# Fitting a helical minibinder to a cyclophilin-like domain

How does a helix grip a surface that is both greasy and polar? That was the problem posed by this site on a cyclophilin-like domain-containing protein from Eggerthellaceae, where aromatic and aliphatic side chains lay among carboxylates, hydroxyls and exposed backbone. Nothing here was measured: every structure and every binding outcome was computed.

The target sequence: MLVTIDGQEIAVTLDDNETARAFAALLPLELDMLDVNGNEKFAALADPLPSHASAPGRIEAGDLMLYGDDGVVLFYESFSSSYSYTRLGRVDDPSALASVADAASVRVTFERA

The starting binder, 63 residues long: MSEEDRSKVRQIIAILQKAKREAEKNPEKRAIYREIIEIYLAKLEEVMGGDPRFENIKKFFEN

Computed backbone of the complex, before any changes:
Amino acid sequence: MLVTIDGQEIAVTLDDNETARAFAALLPLELDMLDVNGNEKFAALADPLPSHASAPGRIEAGDLMLYGDDGVVLFYESFSSSYSYTRLGRVDDPSALASVADAASVRVTFERA
Amino acid sequence: MSEEDRSKVRQIIAILQKAKREAEKNPEKRAIYREIIEIYLAKLEEVMGGDPRFENIKKFFEN
């Protein structure tokens, strides 16, 4: 999957699960993502996806997760978390996210590679 | 911020994002959705407790 933020193309590997396949079926997708916690970009989908949430214990920079059944979360920091997510995928090179940390909002395009 | 507070922030942001999209799709209902946005921005400010990120989020939804 190809993710574009401010003209920067970022490769993302989707997980092989029901939720990630349902997300891939929405592509091409464009979202205004907001920085709500200082470690993530977040946007709610128009419609819910199947969700199979579990607690990973640790979030890694580049993780792409579903929060609840409609919240797309792109993490740009690594940290310990007790919260539950359904995994969608991971950015292949998390250092590509360095420039997004300072923006309060970003327009993110998700498309098939 | 607590995990519960982060959950509330995400829930409020989801409501704000959906209201903004509905206002754009339905110009005749814009005033109603702008009122919803104002109410939930006030709730978001309360949960964020003076976090400077709130002003950036507010600007996004007020324009």
């Amino acid at each position: 999957m190809l993710v574009t933020i401010d003209g920067q193309e970022i490769a993302v590997t989707l997980d092989d699960n029901e939720t990630a396949r349902a997300f891939a079926a929405l592509l091409p997708l464009e979202l205004d993502m907001l920085d709500v916690n200082g470690n993530e970009k977040f946007a709610a989908l128009a419609d819910p996806l199947p969700s199979h949430a579990s607690a990973p214990g640790r979030i890694e920079a580049g993780d792409l997760m579903l929060y609840g059944d409609d919240g797309v979360v792109l993490f740009y920091e690594s940290f310990s978390s007790s919260y539950s997510y359904t995994r969608l995928g991971r950015v292949d090179d998390p250092s590509a996210l360095a420039s997004v940390a300072d923006a309060a909002s970003v327009r993110v395009t998700f498309e098939r590679a | 911020m607590s995990e519960e507070d982060r959950s509330k922030v995400r829930q409020i942001i989801a409501i704000l994002q959906k209201a903004k999209r509905e206002a754009e799709k339905n110009p005749e209902k814009r005033a109603i959705y702008r009122e919803i946005i104002e109410i939930y921005l006030a709730k978001l400010e309360e949960v964020m407790g003076g976090d400077p990120r709130f002003e950036n989020i507010k600007k996004f939804f007020e324009n």

The binder's first helix ran across the site, from target Y83 past F42 to A44, while its third helix lay by target L34 and A104. Every edit was made to the binder, each time on the current lead, meaning the best design so far.

## 1. E3D and F61W

Against the target, E3D with F61W made for a worse predicted binder, so we kept the starting design. Binder E3, early in the first helix, had rested on target Y83, and binder F61, in the third, on target L34. One side chain became shorter and the other bulkier, and the variant had no reliable pose. Either edit could have been responsible.

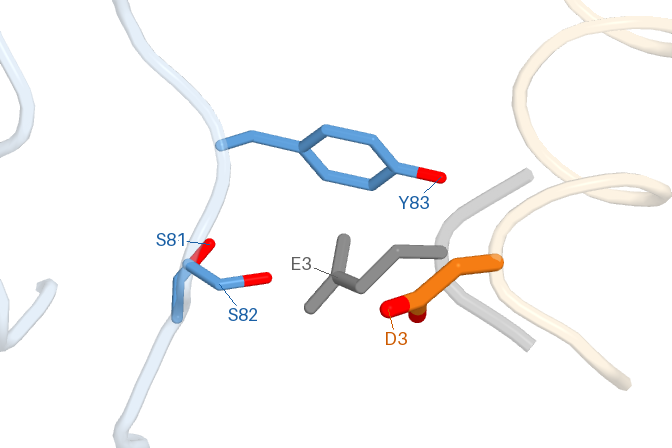
E3D is shown near target S81, S82 and Y83, with the old side chain in gray, the new one in orange and target residues in blue. Here and below, any dashes link polar atoms that lie close in one sampled model; the text follows the consensus of the predictions, so the two can differ.

## 2. E3I

Taken alone, the E3I variant was predicted to bind far more tightly than the starting design, and it became the current lead. Glutamate had only leaned on target Y83. Isoleucine kept that contact and added a hydrogen bond through its backbone. In this setting, a hydrocarbon may have suited the ring better than a carboxylate with no polar partner.

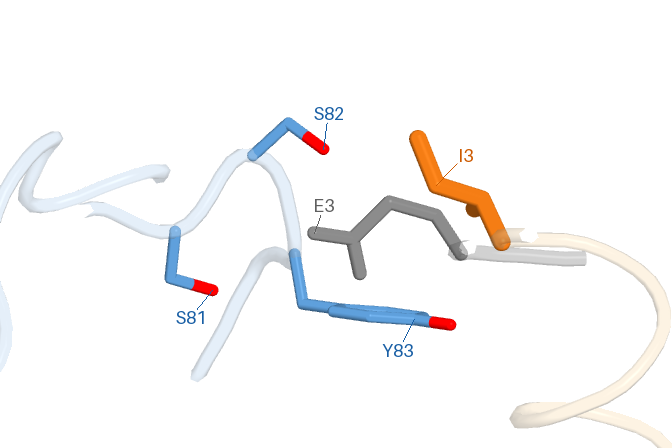
E3I is shown beside target S81, S82 and Y83.

## 3. R6Q

The R6Q variant performed better than the current lead in the predictions and replaced it. Binder R6, a turn further along the first helix, had lain against target N37 and Y83. Glutamine preserved both contacts and formed hydrogen bonds to target E40 and Y83. The shorter, neutral amide perhaps fitted this polar corner more easily than arginine.

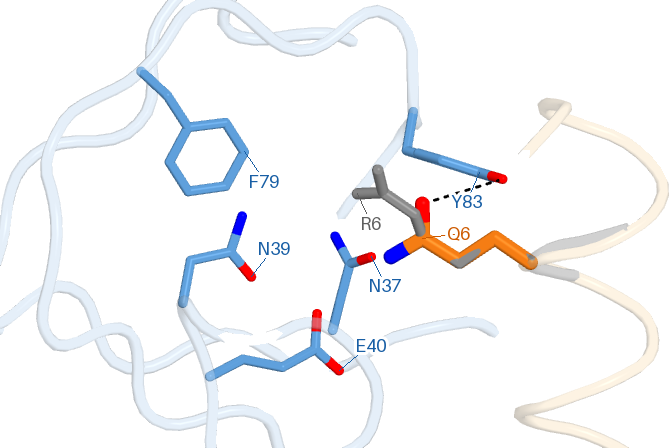
R6Q is shown among target N37, N39, E40, F79 and Y83.

## 4. R21V

With R21V in place, the binder appeared to underperform the current lead in the modelling, and we set it aside. From the far end of the first helix, binder R21 had hydrogen-bonded to the backbone of target A44. Valine made no lasting contact. It has neither the reach nor a side-chain donor, which probably explained the loss.

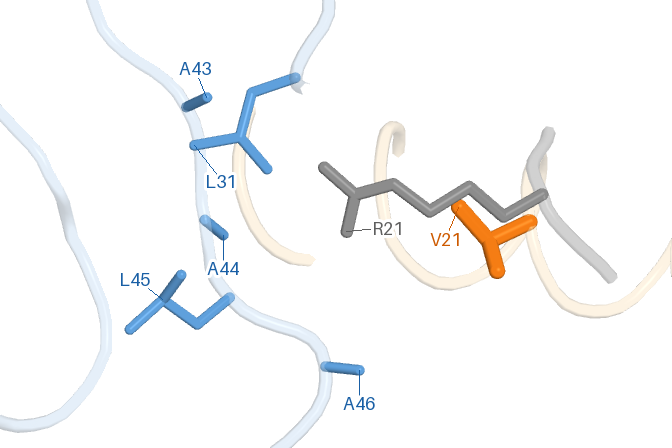
R21V is shown with target L31, A43, A44, L45 and A46.

## 5. I3E and I13L

The pair I3E and I13L was predicted to reduce affinity and was not kept. Binder E3 now hydrogen-bonded to target S81 and S82, and a salt bridge appeared between binder R53 and target D35. But in the middle of the first helix, where I13 had touched target L34, V36 and F42, leucine held only F42. Binder Q17 also lost its bond to the target F42 backbone. Thinner packing may have outweighed the polar gains, though neither edit was isolated.

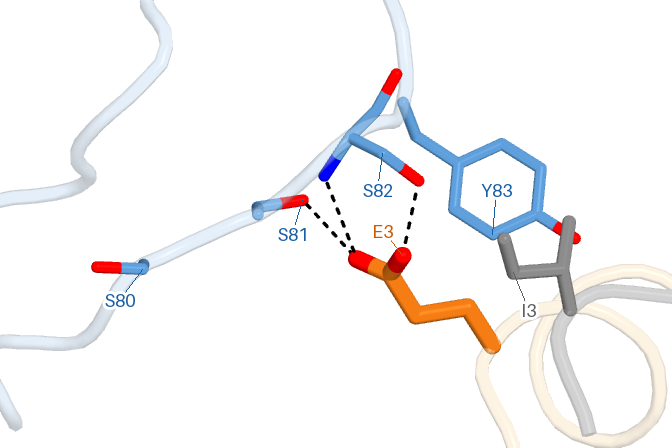
I3E is shown beside target S80, S81, S82 and Y83.

## 6. K18E

Once K18E was made, binding was predicted to be far poorer, so lysine stayed. Binder K18, on the first helix, had formed a salt bridge with target D70. Glutamate found no stable partner, and binder Q17 lost its bond to the target F42 backbone. Reversing the charge probably turned attraction into repulsion, which a new contact between binder R21 and target A46 did not offset.

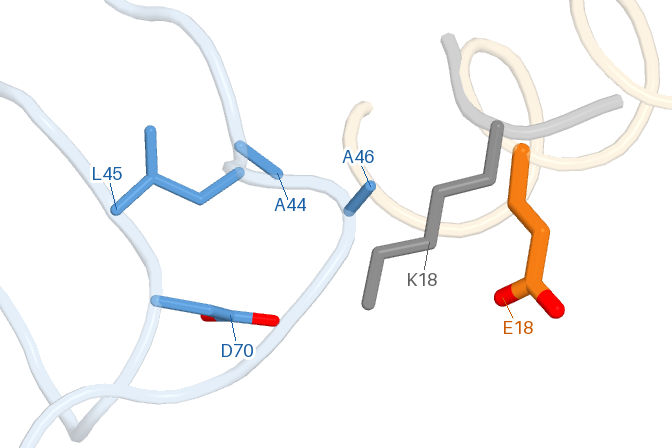
K18E is shown with target A44, L45, A46 and D70.

## 7. R10M, I13Y, K18M and R21K

Together, R10M, I13Y, K18M and R21K made for a far worse predicted binder, which we discarded. All sat on the first helix. Binder R10 had paired with target E40, and K18 with target D70; methionine could replace neither charge. Tyrosine added bulk by target L34, V36 and F42, while lysine shortened the reach toward target A44. No dependable pose emerged, and the blame could not be divided.

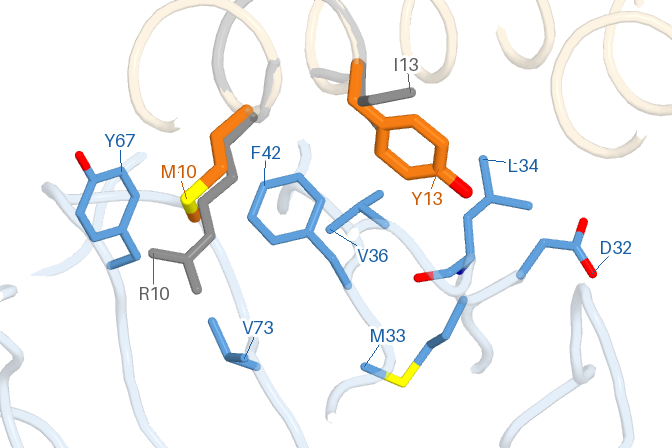
R10M and I13Y are shown on the earlier design's pose, with target D32, M33, L34, V36, F42, Y67 and V73.

## 8. I36K

By the calculations, the I36K variant might well bind as tightly as the current lead, which stayed in place. Binder position 36, on the second helix, had no persistent target contact as either isoleucine or lysine. Binder I13 slipped off target L34, with no evident cost. Distance from the interface probably made the new charge tolerable.

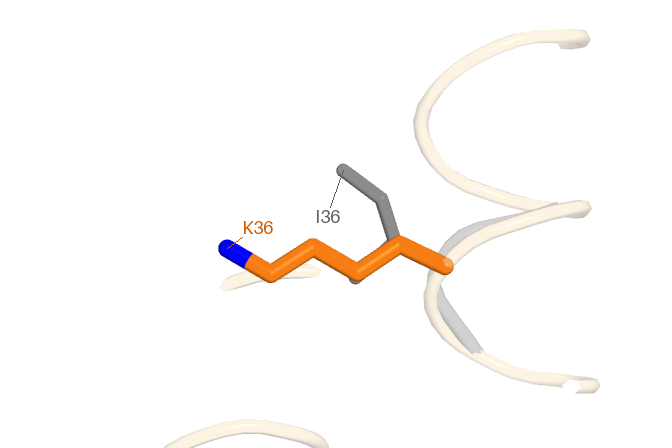
I36K is shown with no target residue close enough to draw.

## 9. R10W

Against the target, the R10W variant performed far worse than the current lead in the predictions and was dropped. On the first helix, binder R10 had lain against target F42, Y67 and Y85, with a salt bridge to E40 and a hydrogen bond to Y85. Tryptophan touched all of these, plus target V36 and V73, but made neither polar bond. Broader packing apparently could not compensate for covering an acid without pairing it.

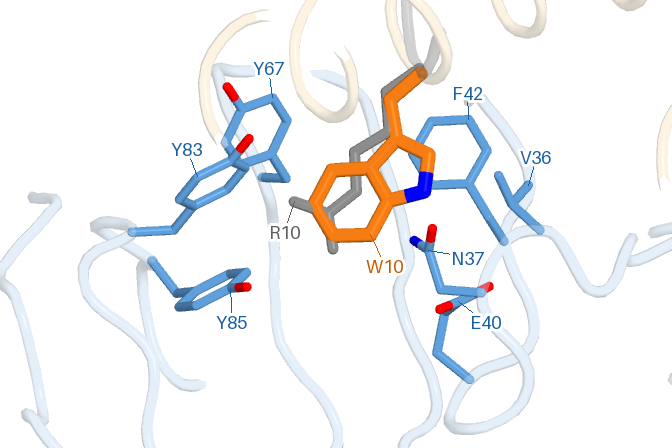
R10W is shown among target V36, N37, E40, F42, Y67, Y83 and Y85.

## 10. I13L, D51F, R53K and N56S

With I13L, D51F, R53K and N56S in place, the binder was predicted to outbind the current lead, and we carried all four forward. On the third helix, binder R53 had rested on target N37. Lysine instead lay along target A103 and A104, formed a salt bridge with D35 and hydrogen-bonded to the A101 backbone, despite the like charge of target K41 nearby.

Binder L13 held target L34 and F42 but gave up V36. Binder S56 only grazed target A104, where asparagine had packed, and loop position 51 remained out of contact. Binder M1 also gained a hold on target N37. The lysine's network was a plausible source of the gain, but no variant tested it alone.

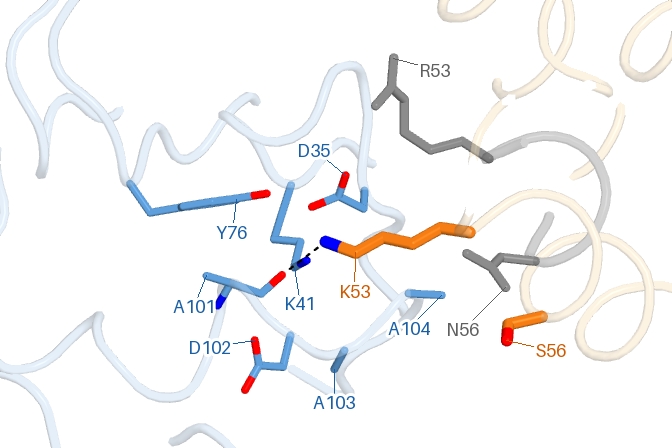
R53K and N56S are shown with target D35, K41, Y76, A101, D102, A103 and A104.

## 11. I3E and Q6A

The pair I3E and Q6A was predicted to enhance affinity and gave us a new lead. Binder E3 traded isoleucine's backbone bond to target Y83 for hydrogen bonds to target S81 and S82, while still touching the ring. Binder A6 merely brushed target V36, giving up glutamine's bond to E40 and contact with Y83.

Notice that glutamate had reached these serines in design 5 without a predicted gain, so those bonds alone did not guarantee one. A smaller neighbour at position 6 may have helped, but the surrounding sequence differed in other places too.

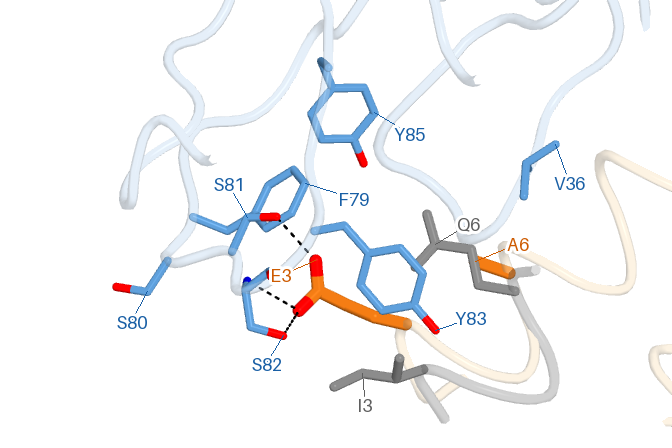
I3E and Q6A are shown with target V36, F79, S80, S81, S82, Y83 and Y85.

## 12. K18L and S56F

With K18L and S56F made together, binding was expected to be far poorer, and we kept neither. Leucine removed the charge that binder K18 had offered target D70. Phenylalanine put a large ring on the third helix, where serine had just skimmed target A104. The pose could not be placed with confidence. Losing the salt bridge fitted the K18E result, but crowding may also have contributed.

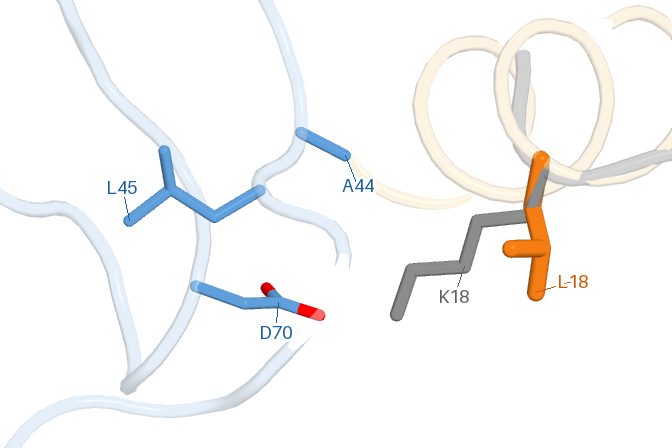
K18L is shown on the earlier design's pose, with target A44, L45 and D70.

## 13. E3Y

Against the target, E3Y made for a worse predicted binder, so glutamate stayed. Tyrosine lay against target Y83 and bonded to it through the backbone, but abandoned target S81 and S82. Binder M1 also lost its backbone bond to target N37. New contacts from binder A6, S7 and Q17 apparently did not repay those losses.

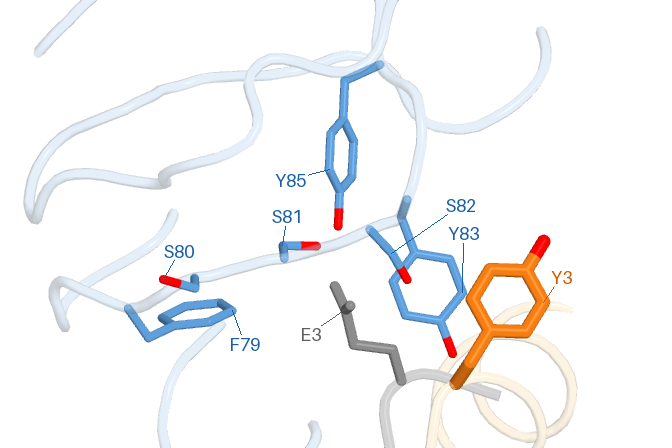
E3Y is shown with target F79, S80, S81, S82, Y83 and Y85.

## 14. E3I

Taken alone, the E3I variant was predicted to bind less tightly than the current lead and was set aside. Like tyrosine, isoleucine kept target Y83 but lost the serines, and binder M1 again lost its bond to target N37. This same edit had brought a large predicted gain in design 2. The likely difference was what it replaced: an unpaired glutamate then, a hydrogen-bonded one now.

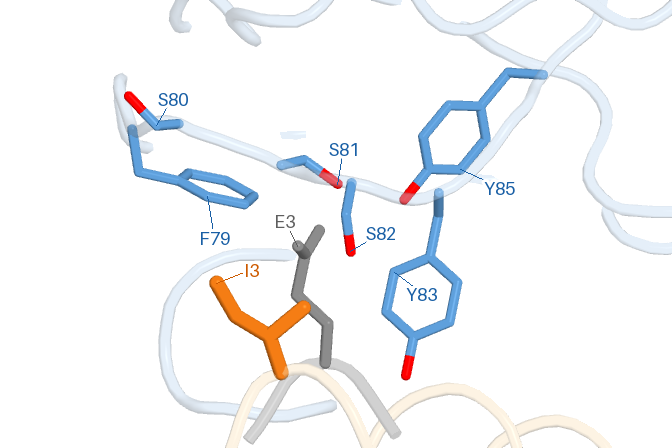
E3I is shown with target F79, S80, S81, S82, Y83 and Y85.

## 15. M1L and A6S

The variant carrying M1L and A6S performed worse than the current lead in the predictions and went no further. At the binder's N-terminus, leucine kept methionine's packing and backbone bond with target N37. Binder S6, like alanine, only brushed target V36, and now N37 as well. These nearly unchanged contacts did not explain the decline.

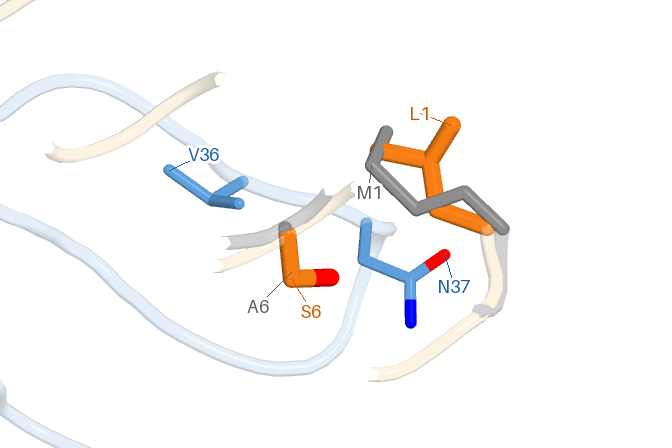
M1L and A6S are shown beside target V36 and N37.

## 16. E4I and A14N

With E4I and A14N in place, the binder was predicted to underperform the current lead, and we retained neither. Both sat on the first helix. Binder E4 had grazed target Y83, whereas isoleucine settled against target N37. Binder A14 had rested on target F42, whereas asparagine touched target A44 and hydrogen-bonded to D70. Meanwhile, binder E3 let go of target S81. The helix may have shifted unfavorably, through either edit.

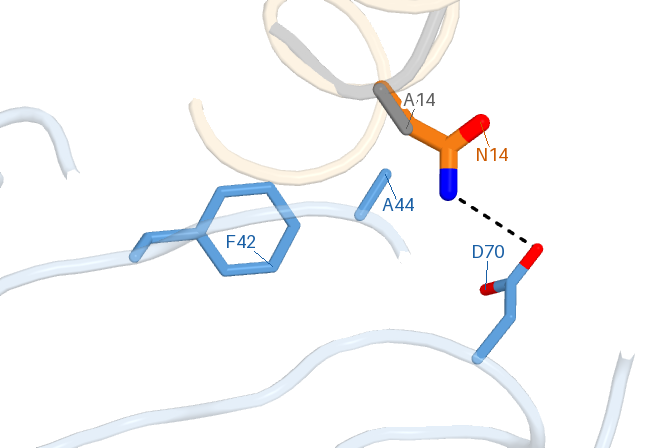
A14N is shown with target F42, A44 and D70.

## 17. F60D

The edit F60D was predicted to reduce affinity greatly and was not kept. On the third helix, binder F60 had covered target D32 and L34. With aspartate there, no trustworthy pose was found. The edit probably both stripped nonpolar cover from the leucine and brought one acid close to another.

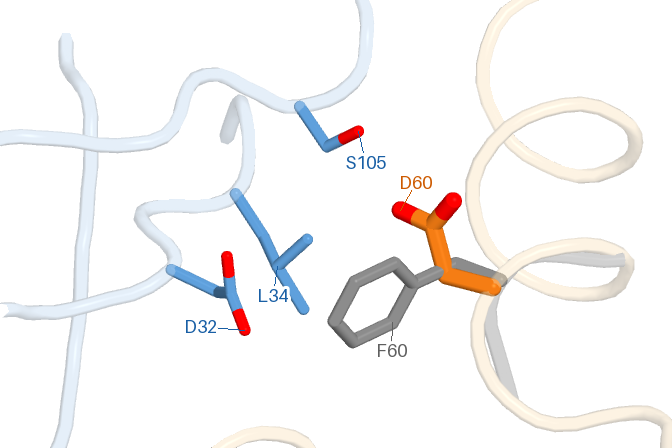
F60D is shown on the earlier design's pose, with target D32, L34 and S105.

## What this target asked of a binder

The best design overall came from design 11. It differed from the start by R6A, I13L, D51F, R53K and N56S, had a confidently modelled interface, and was predicted to bind far better.

Its sequence: MSEEDASKVRQILAILQKAKREAEKNPEKRAIYREIIEIYLAKLEEVMGGFPKFESIKKFFEN

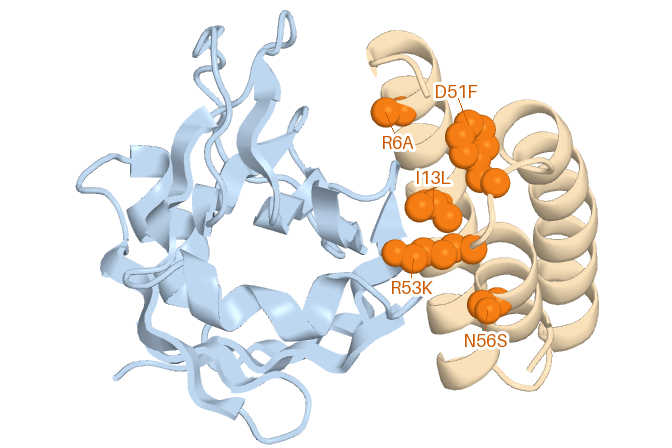
The whole final complex is shown with the target in pale blue, the binder in pale orange and the side chains changed from the start as orange spheres.

The predictions favored a first helix with long, basic side chains at specific places: binder R10 against target E40 and its aromatic neighbours, K18 against target D70, and R21 reaching the target A44 backbone. They also favored nonpolar cover for target L34 and F42, supplied by binder L13, A14, F60 and F61, although F60 alone among these was edited in isolation.

At binder position 3, they favored glutamate in the final setting, where it reached target S81 and S82, and isoleucine in the starting one, where it did not. Alanine at binder position 6 and lysine at 53, facing target D35, belonged to favored combinations without being tested singly.

What the predictions argued against was losing the positive charge at binder positions 10 or 18, shortening R21 to valine, or putting an acid in place of F60. Throughout, they favored matching each side chain to its partner's chemistry over simply touching more of the target.